# A helical minibinder against CheY

The starting design is a 69-residue minibinder that rests two helices against the response receiver CheY from Geobacteraceae.

The target sequence, possibly one domain of the protein: MEPARNPAKSINILFVEDDRYARELIPLMISNKFPGVAIILADNGESGLELCRANEFDIVITDINMPDMDGIRMAGEIRGLKPDAKIIVMSGYSEKCYFDQLQDIGITDYILKPVDTKLLFLAIGKFIDQVMLKRHRPAVIN

The starting binder: SKEEREEREKREKIERIISSFRPILKENPKNYPKLFKKLVKYAKRQVKGHPELWKFAKKLLKKLKRELQ

The two are predicted to dock like this:
Amino acid sequence: MEPARNPAKSINILFVEDDRYARELIPLMISNKFPGVAIILADNGESGLELCRANEFDIVITDINMPDMDGIRMAGEIRGLKPDAKIIVMSGYSEKCYFDQLQDIGITDYILKPVDTKLLFLAIGKFIDQVMLKRHRPAVIN
Amino acid sequence: SKEEREEREKREKIERIISSFRPILKENPKNYPKLFKKLVKYAKRQVKGHPELWKFAKKLLKKLKRELQ
């Protein structure tokens, strides 16, 4: 039996983005592609961190080009708070030094703006598969 | 050249963004005018400083508008 789009526990995604149109439109594209994910929005780095402290997320998708917070510092704090969360970074920065700084904090899924939806959906799909496999592995328990 | 490849890649990204919205707009006719206007503004921001990319994006947006009535 293949359930339609109502797993017993949804995949929880935090989406952090200060640009109003990106914050409204990208989640719609994600929900259309991956029905059944639950997406919580933050419009700045500080509120994104507070949500990470208070909630569990399977996937964090964050812009690092935000005026209120050093985006690489924010990404590092999220990694420290949620070592098991899958993190996707969206950035307008293309220089190798930003890739290196993100790799130094263990973040390897990096998408340059304008956001390539092909790459974004591949990264999200990969992480959903990983989370679902972990949830369906009885060997951890029994 | 490198510059030509980068421009082609940016056009492909813009096309994919706009195409990703086709089914969303098609299934939400009640919200179509609001969503389409936001898509236009989003696309314009994504290509800021690149007038040739904006010209390309406008062509795609006009085509999408005609397809959806």

The binder's first helix lies across the target loop containing P114 and D116 and reaches a hydrophobic patch formed by the target's L25, L28 and M29. Its second helix sits along the target's Y21, A22 and L25, with salt bridges to D19 and E24 on either side.

All structures and binding outcomes here are computer predictions, not measurements. In each round, a script makes one swap in the working design, the best found up to that point, and the two are compared.

## Round 1: R16L

The binder's R16, in the first helix, forms a salt bridge with the target's D116 and leans against K118. With leucine in its place, the design is predicted to bind far worse. Leucine still touches the target's K118 but offers D116 no charge, so the missing ion pair is the likely cost. Arginine stays.

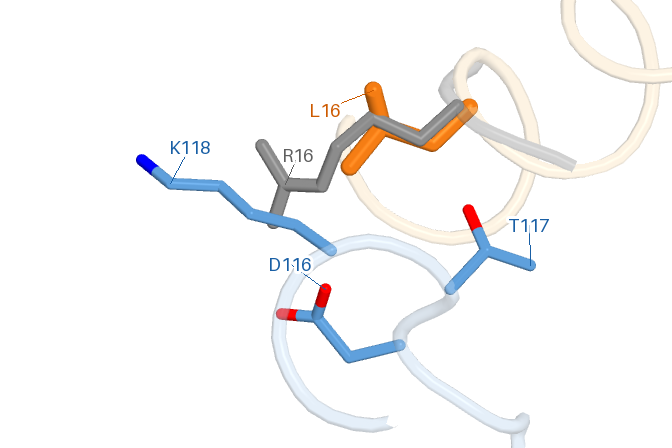
R16L beside the target's D116, T117 and K118, with the old side chain gray, the new one orange and target residues blue. Only one of the repeated predictions is pictured each time, with dashes for its possible hydrogen bonds; the text goes by what most predictions agree on, which may be fewer bonds.

## Round 2: F21A

In the same helix, the binder's F21 covers the target's L25, L28 and M29. Trimming it to alanine is predicted to destabilize the complex greatly, and the swap is dropped. Alanine only grazes M29, and the binder shifts, gaining some contacts while its K13, R16 and S20 each lose one. A methyl group seems too small to fill this hydrophobic site.

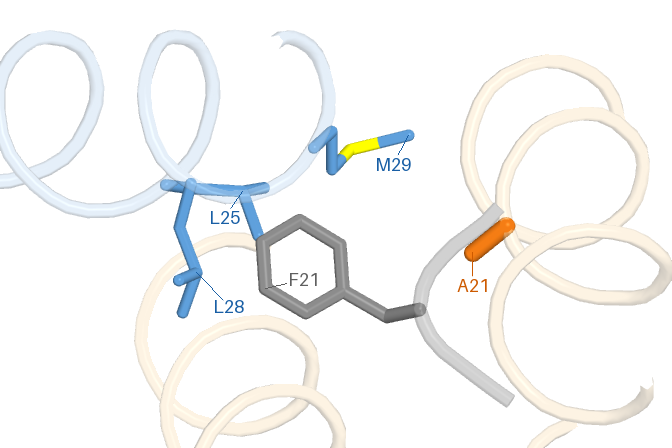
F21A with the target's L25, L28 and M29.

## Round 3: F21K

Lysine now replaces the binder's F21 over that same trio of nonpolar target residues. Predicted binding is much worse, and the variant cannot be placed reliably on the target. Lysine has the length that alanine lacks, but burying its charge among leucines and a methionine is probably costly. The working design keeps F21.

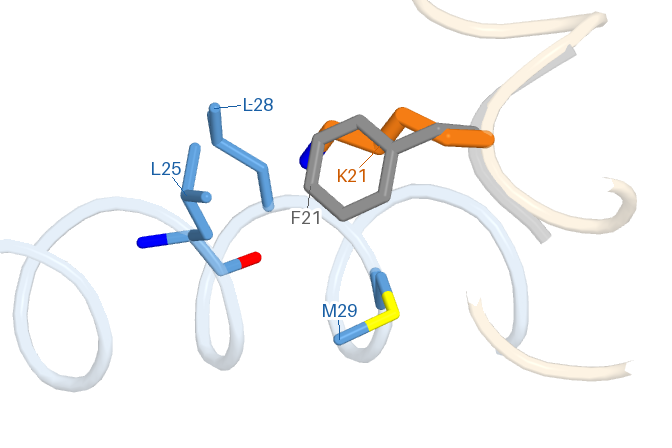
F21K overlaid on the earlier pose, near the target's L25, L28 and M29.

## Round 4: K41E

The binder's K41, in the second helix, rests against the target's Y21. Reversing its charge leaves predicted binding essentially unchanged, so lysine remains. Glutamate also reaches the ring, although the binder's K38 loses touch with the target's L25. The contact plausibly uses the carbon stem common to both side chains.

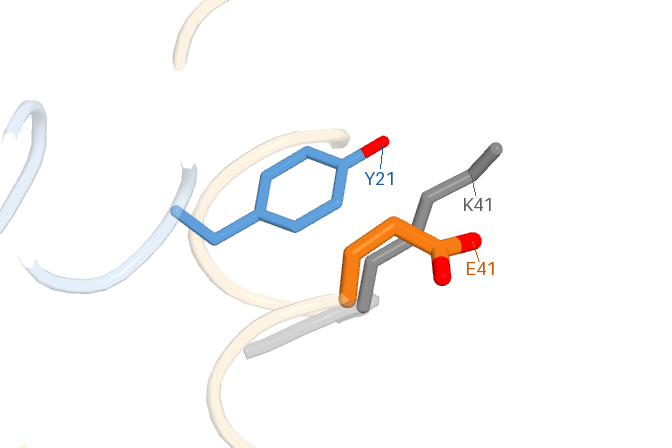
K41E next to the target's Y21.

## Round 5: Y42I

Next along the helix, the binder's Y42 lies against the target's Y21, A22 and L25. Isoleucine here is predicted to destabilize the complex severely and is discarded. No dependable binding arrangement emerges. Hydrophobicity alone appears insufficient, perhaps because a short, branched side chain cannot cover the same surface as a flat ring.

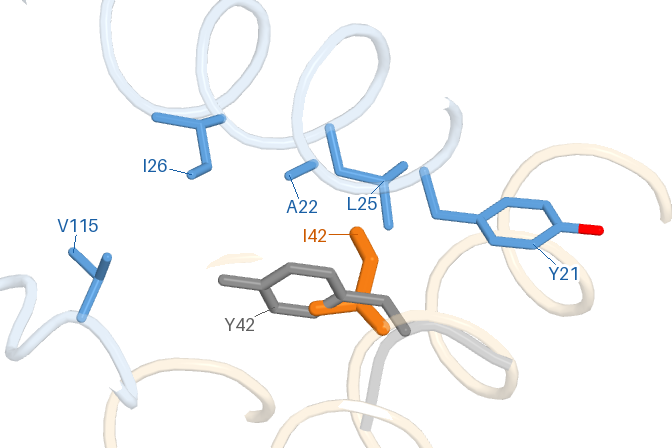
Y42I overlaid on the earlier pose, with the target's Y21, A22, L25, I26 and V115.

## Round 6: L35P

The binder's L35 belongs to the second helix and only brushes the target's L28. The proline variant is predicted to bind far worse, and its placement is uncertain. Losing so faint a contact hardly explains this. More likely, proline, which lacks a backbone amide hydrogen, disturbs the helix that presents the binder's K38 and Y42. Leucine is retained.

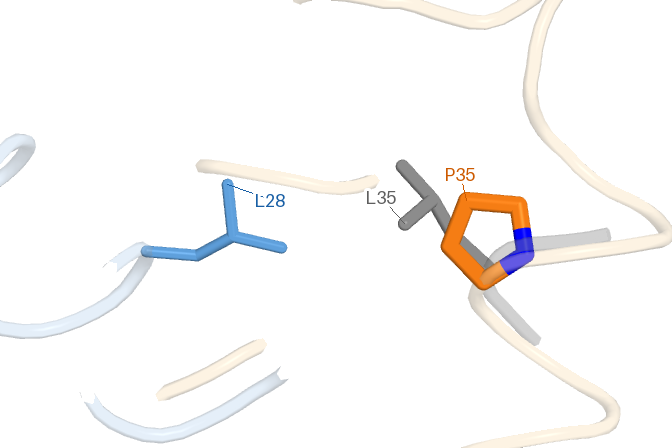
L35P near the target's L28.

## Round 7: Y42E

Glutamate takes the place of the binder's Y42 and its ring contacts with the target's Y21, A22 and L25. The swap is predicted to destabilize the complex sharply and is set aside. Without a trustworthy pose, the explanation rests on chemistry: a carboxylate is presumably a poor substitute for an aromatic ring on a largely nonpolar surface.

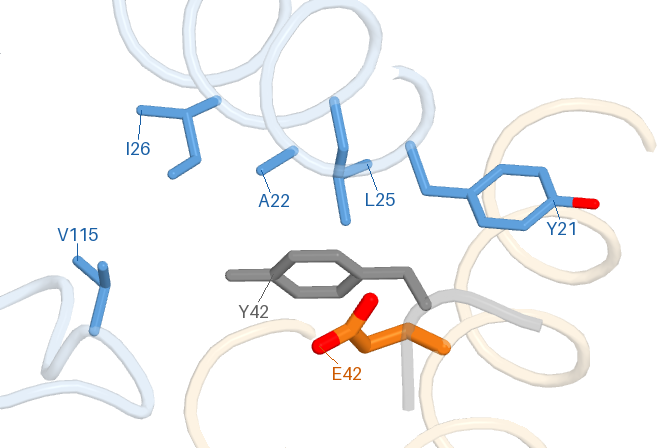
Y42E among the target's Y21, A22, L25, I26 and V115.

## Round 8: Y42R

Arginine, long and flat at its tip, replaces the binder's Y42 against those same target residues. This design is predicted to bind much worse, again with no well-defined position on the target. Since a branched hydrocarbon and both signs of charge all fare badly, the site probably needs a broad, uncharged ring. Tyrosine stays.

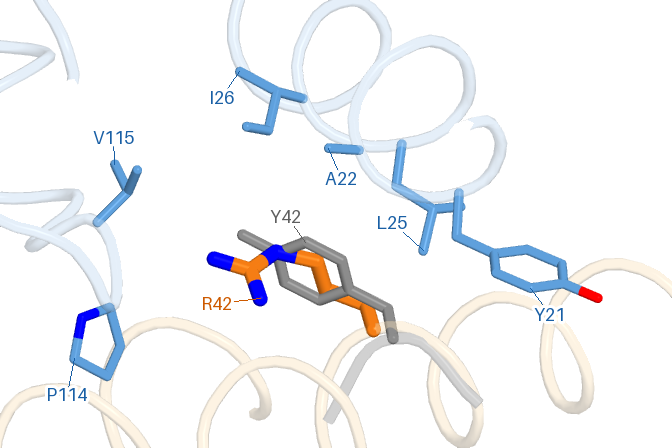
Y42R overlaid on the earlier pose, with the target's Y21, A22, L25, I26, P114 and V115.

## Round 9: K13R

Back in the first helix, the binder's K13 touches P114 and D116 in the target loop. Arginine is predicted to stabilize the complex, and K13R enters the working design.

The new side chain keeps both contacts and adds a hydrogen bond to the backbone of the target's P114. The binder's I17 also meets the target's P114 and V115, while the hydrogen bond from binder S20 to target T117 disappears. Arginine's reach and its hydrogen-bonding guanidinium group probably seat the helix more closely against the loop.

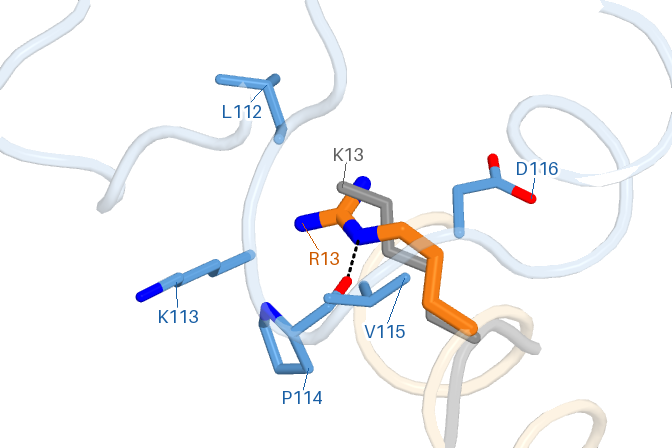
K13R along the target's L112, K113, P114, V115 and D116.

## Round 10: R13H

Histidine replaces the binder's R13, which hydrogen-bonds to the target's P114 backbone and contacts D116. A large loss of binding is predicted, so arginine is kept. Histidine retains only the contact with P114. The binder's I14, R16 and I17 also lose contacts, despite a new hydrogen bond between binder E27 and target N32. Shorter than lysine or arginine and mostly neutral, histidine seems unable to hold the loop.

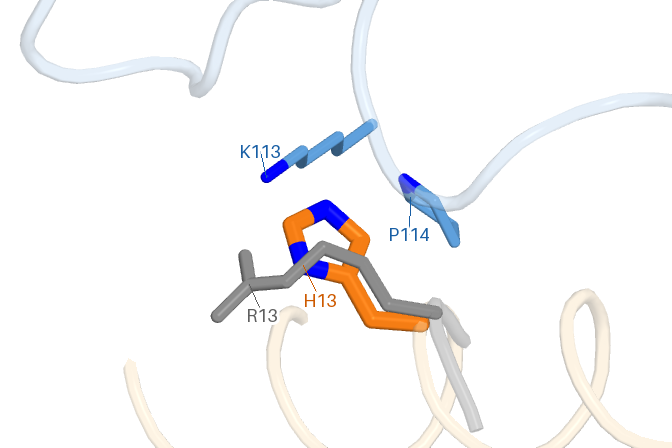
R13H near the target's K113 and P114, with the earlier binder overlaid on the new pose.

## Round 11: F21M

In the working design, the binder's F21 contacts the target's L25 and M29. With methionine there, the design is predicted to bind better, and F21M is carried forward alongside K13R.

Methionine touches the same residues. Elsewhere, binder S20 regains its hydrogen bond to target T117, and binder K38 is no longer close to the like charge of target R20. Methionine is larger than alanine, uncharged unlike lysine and more flexible than phenylalanine, so it may fill the patch while letting its neighbors settle.

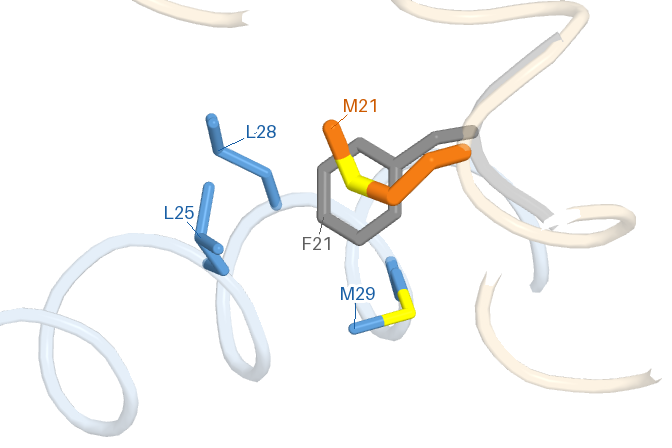
F21M against the target's L25, L28 and M29.

## Round 12: S20I

The binder's S20, in the first helix, touches the target's M29 and hydrogen-bonds to T117. Isoleucine is predicted to destabilize the complex and is not adopted. It contacts the target's M29, T117 and F121 but has no hydroxyl, and the binder's R13 loses its hydrogen bond to the target's P114 backbone. The added bulk may nudge the helix out of place.

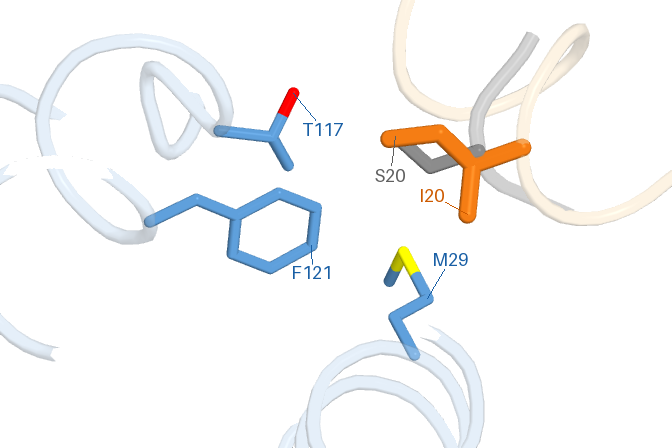
S20I with the target's M29, T117 and F121.

## Round 13: K34R

The binder's K34, in the second helix, has no lasting contact with the target. Changing it to arginine makes no appreciable difference to predicted binding, and the working design stands. Arginine forms a salt bridge with the target's E24, while binder R45 comes near the like charge of target R20. These effects may cancel, or an ion pair at the rim may simply be worth little.

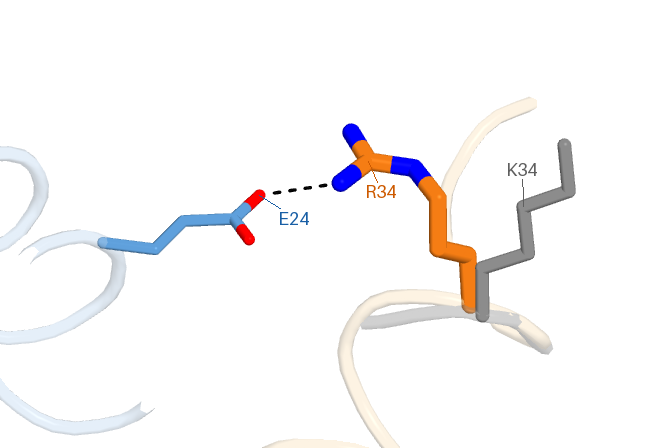
K34R and the target's E24.

## Round 14: K38A

One turn further on, the binder's K38 lies along the target's Y21, E24 and L25 and forms a salt bridge with E24. The alanine variant is predicted to bind about equally well, so it is not taken up. Alanine still touches Y21 and L25. The binder's K34 now pairs with the target's E24, which probably compensates, and binder I17 gains a contact with target M29.

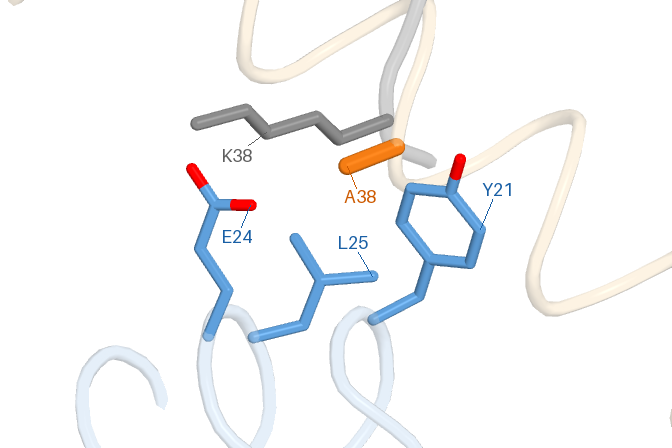
K38A beside the target's Y21, E24 and L25.

## Round 15: K41H

The binder's K41 rests on the target's Y21 and, in the working design, lies near the positive R20. Histidine is predicted to leave the stability of the complex much as it was, and lysine remains. The Y21 contact survives and the like-charge pairing goes. As with glutamate, the outcome suggests that charge matters little here.

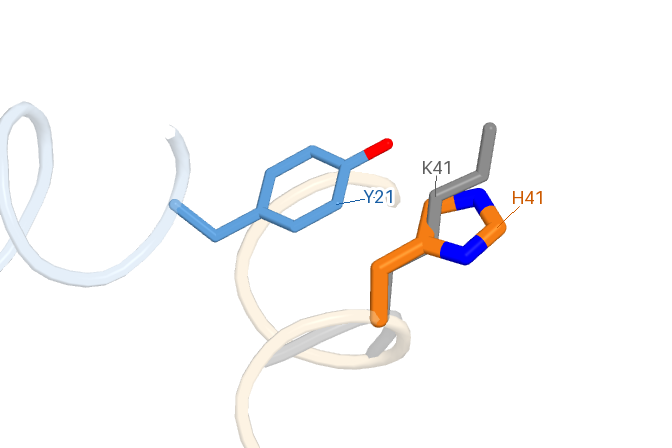
K41H next to the target's Y21.

## Round 16: S20L

Leucine replaces the binder's S20, the serine that touches the target's M29 and hydrogen-bonds to T117. Binding is predicted to be far worse, and serine stays. Like isoleucine, leucine contacts the target's M29, T117 and F121 without the hydrogen bond, and here binder I17 also reaches M29. Both variants suggest a site suited to a small polar residue, though the contacts do not show why leucine costs more.

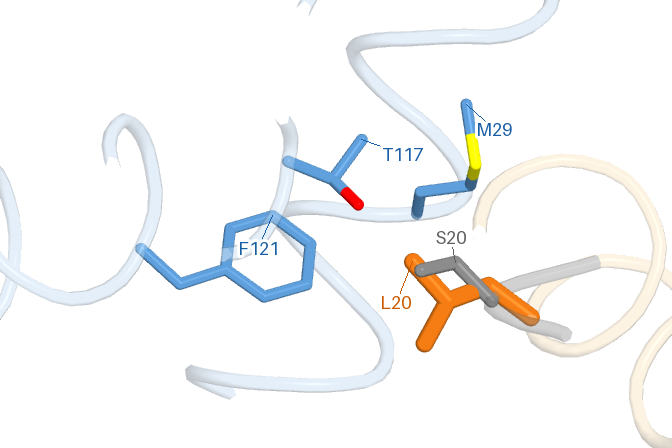
S20L with the target's M29, T117 and F121.

## Round 17: H50K

The binder's H50 sits in a loop and makes no persistent target contact. Predicted binding holds roughly level with lysine, leaving the working design as it is. Lysine also stays clear of the target, which probably explains the tolerance. New contacts from binder I17 to target M29 and from binder S20 to target F121 bring no evident benefit.

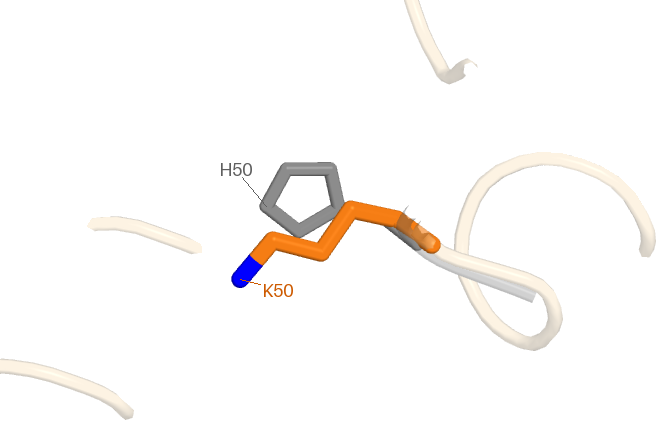
H50K, with no target residue close enough to be drawn.

## Round 18: Q46E

The binder's Q46, in the second helix, touches the target's P114. Glutamate is predicted neither to stabilize nor to destabilize the complex noticeably, and glutamine is kept. The P114 contact persists. The two side chains have nearly the same shape, which appears to matter more here than charge.

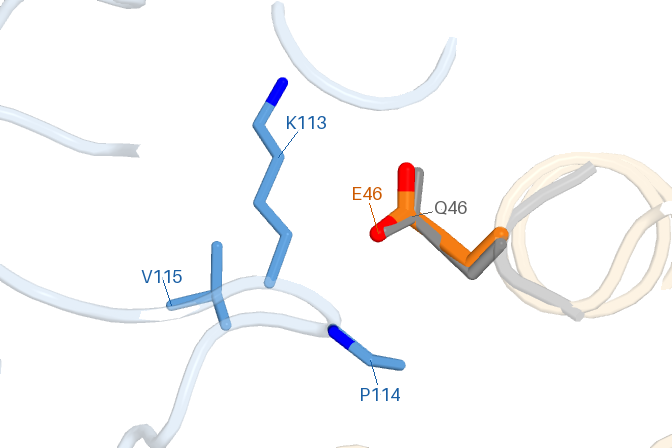
Q46E near the target's K113, P114 and V115.

## Round 19: K38F

Phenylalanine replaces the binder's K38, which contacts the target's Y21 and L25 and pairs with E24. The design is predicted to bind much as before, so lysine stays. The ring touches all of these residues, and the binder's K34 again takes over the salt bridge. With both alanine and phenylalanine tolerated, size seems unimportant here, at least while a neighbor can supply the charge.

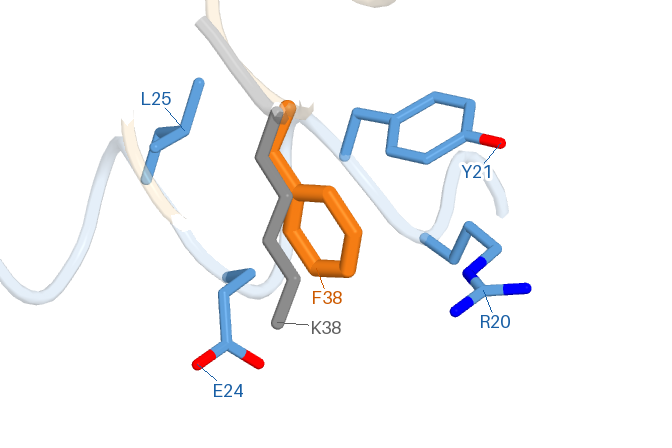
K38F with the target's R20, Y21, E24 and L25.

## The final design

The best design overall combines K13R and F21M and is predicted to bind far better than the start, with a confidently modelled interface.

Its sequence: SKEEREEREKRERIERIISSMRPILKENPKNYPKLFKKLVKYAKRQVKGHPELWKFAKKLLKKLKRELQ

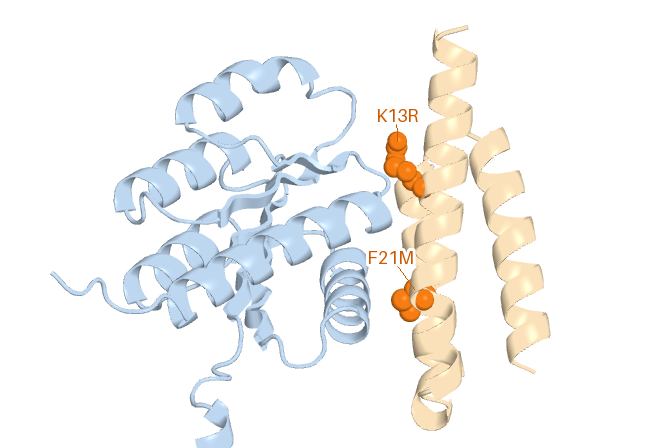
The final complex, with the target pale blue, the binder pale orange and the side chains that differ from the start as orange spheres.

## What this target wants from a binder

At the target's loop, the predictions favor long, positive side chains. The binder's R13 hydrogen-bonds to the backbone of K113 and P114, and its R16 pairs with D116. Histidine at 13 and leucine at 16 are best avoided.

The target's hydrophobic surface favors a flexible, nonpolar methionine at binder position 21, against L25 and M29, and tyrosine at 42, against Y21, A22 and L25. Alanine or lysine at 21, and isoleucine, glutamate or arginine at 42, all carry large predicted penalties. The binder's I17, I24, L39 and R45 add to the modelled interface, but their importance is untested.

Binder positions 34, 38, 41, 46 and 50 tolerate the swaps tried, with no predicted gain. More contact is not automatically better either: the predictions favor keeping the small serine at 20, hydrogen-bonded to the target's T117, over a bulky hydrophobic residue, and keeping proline out of position 35 in the second helix.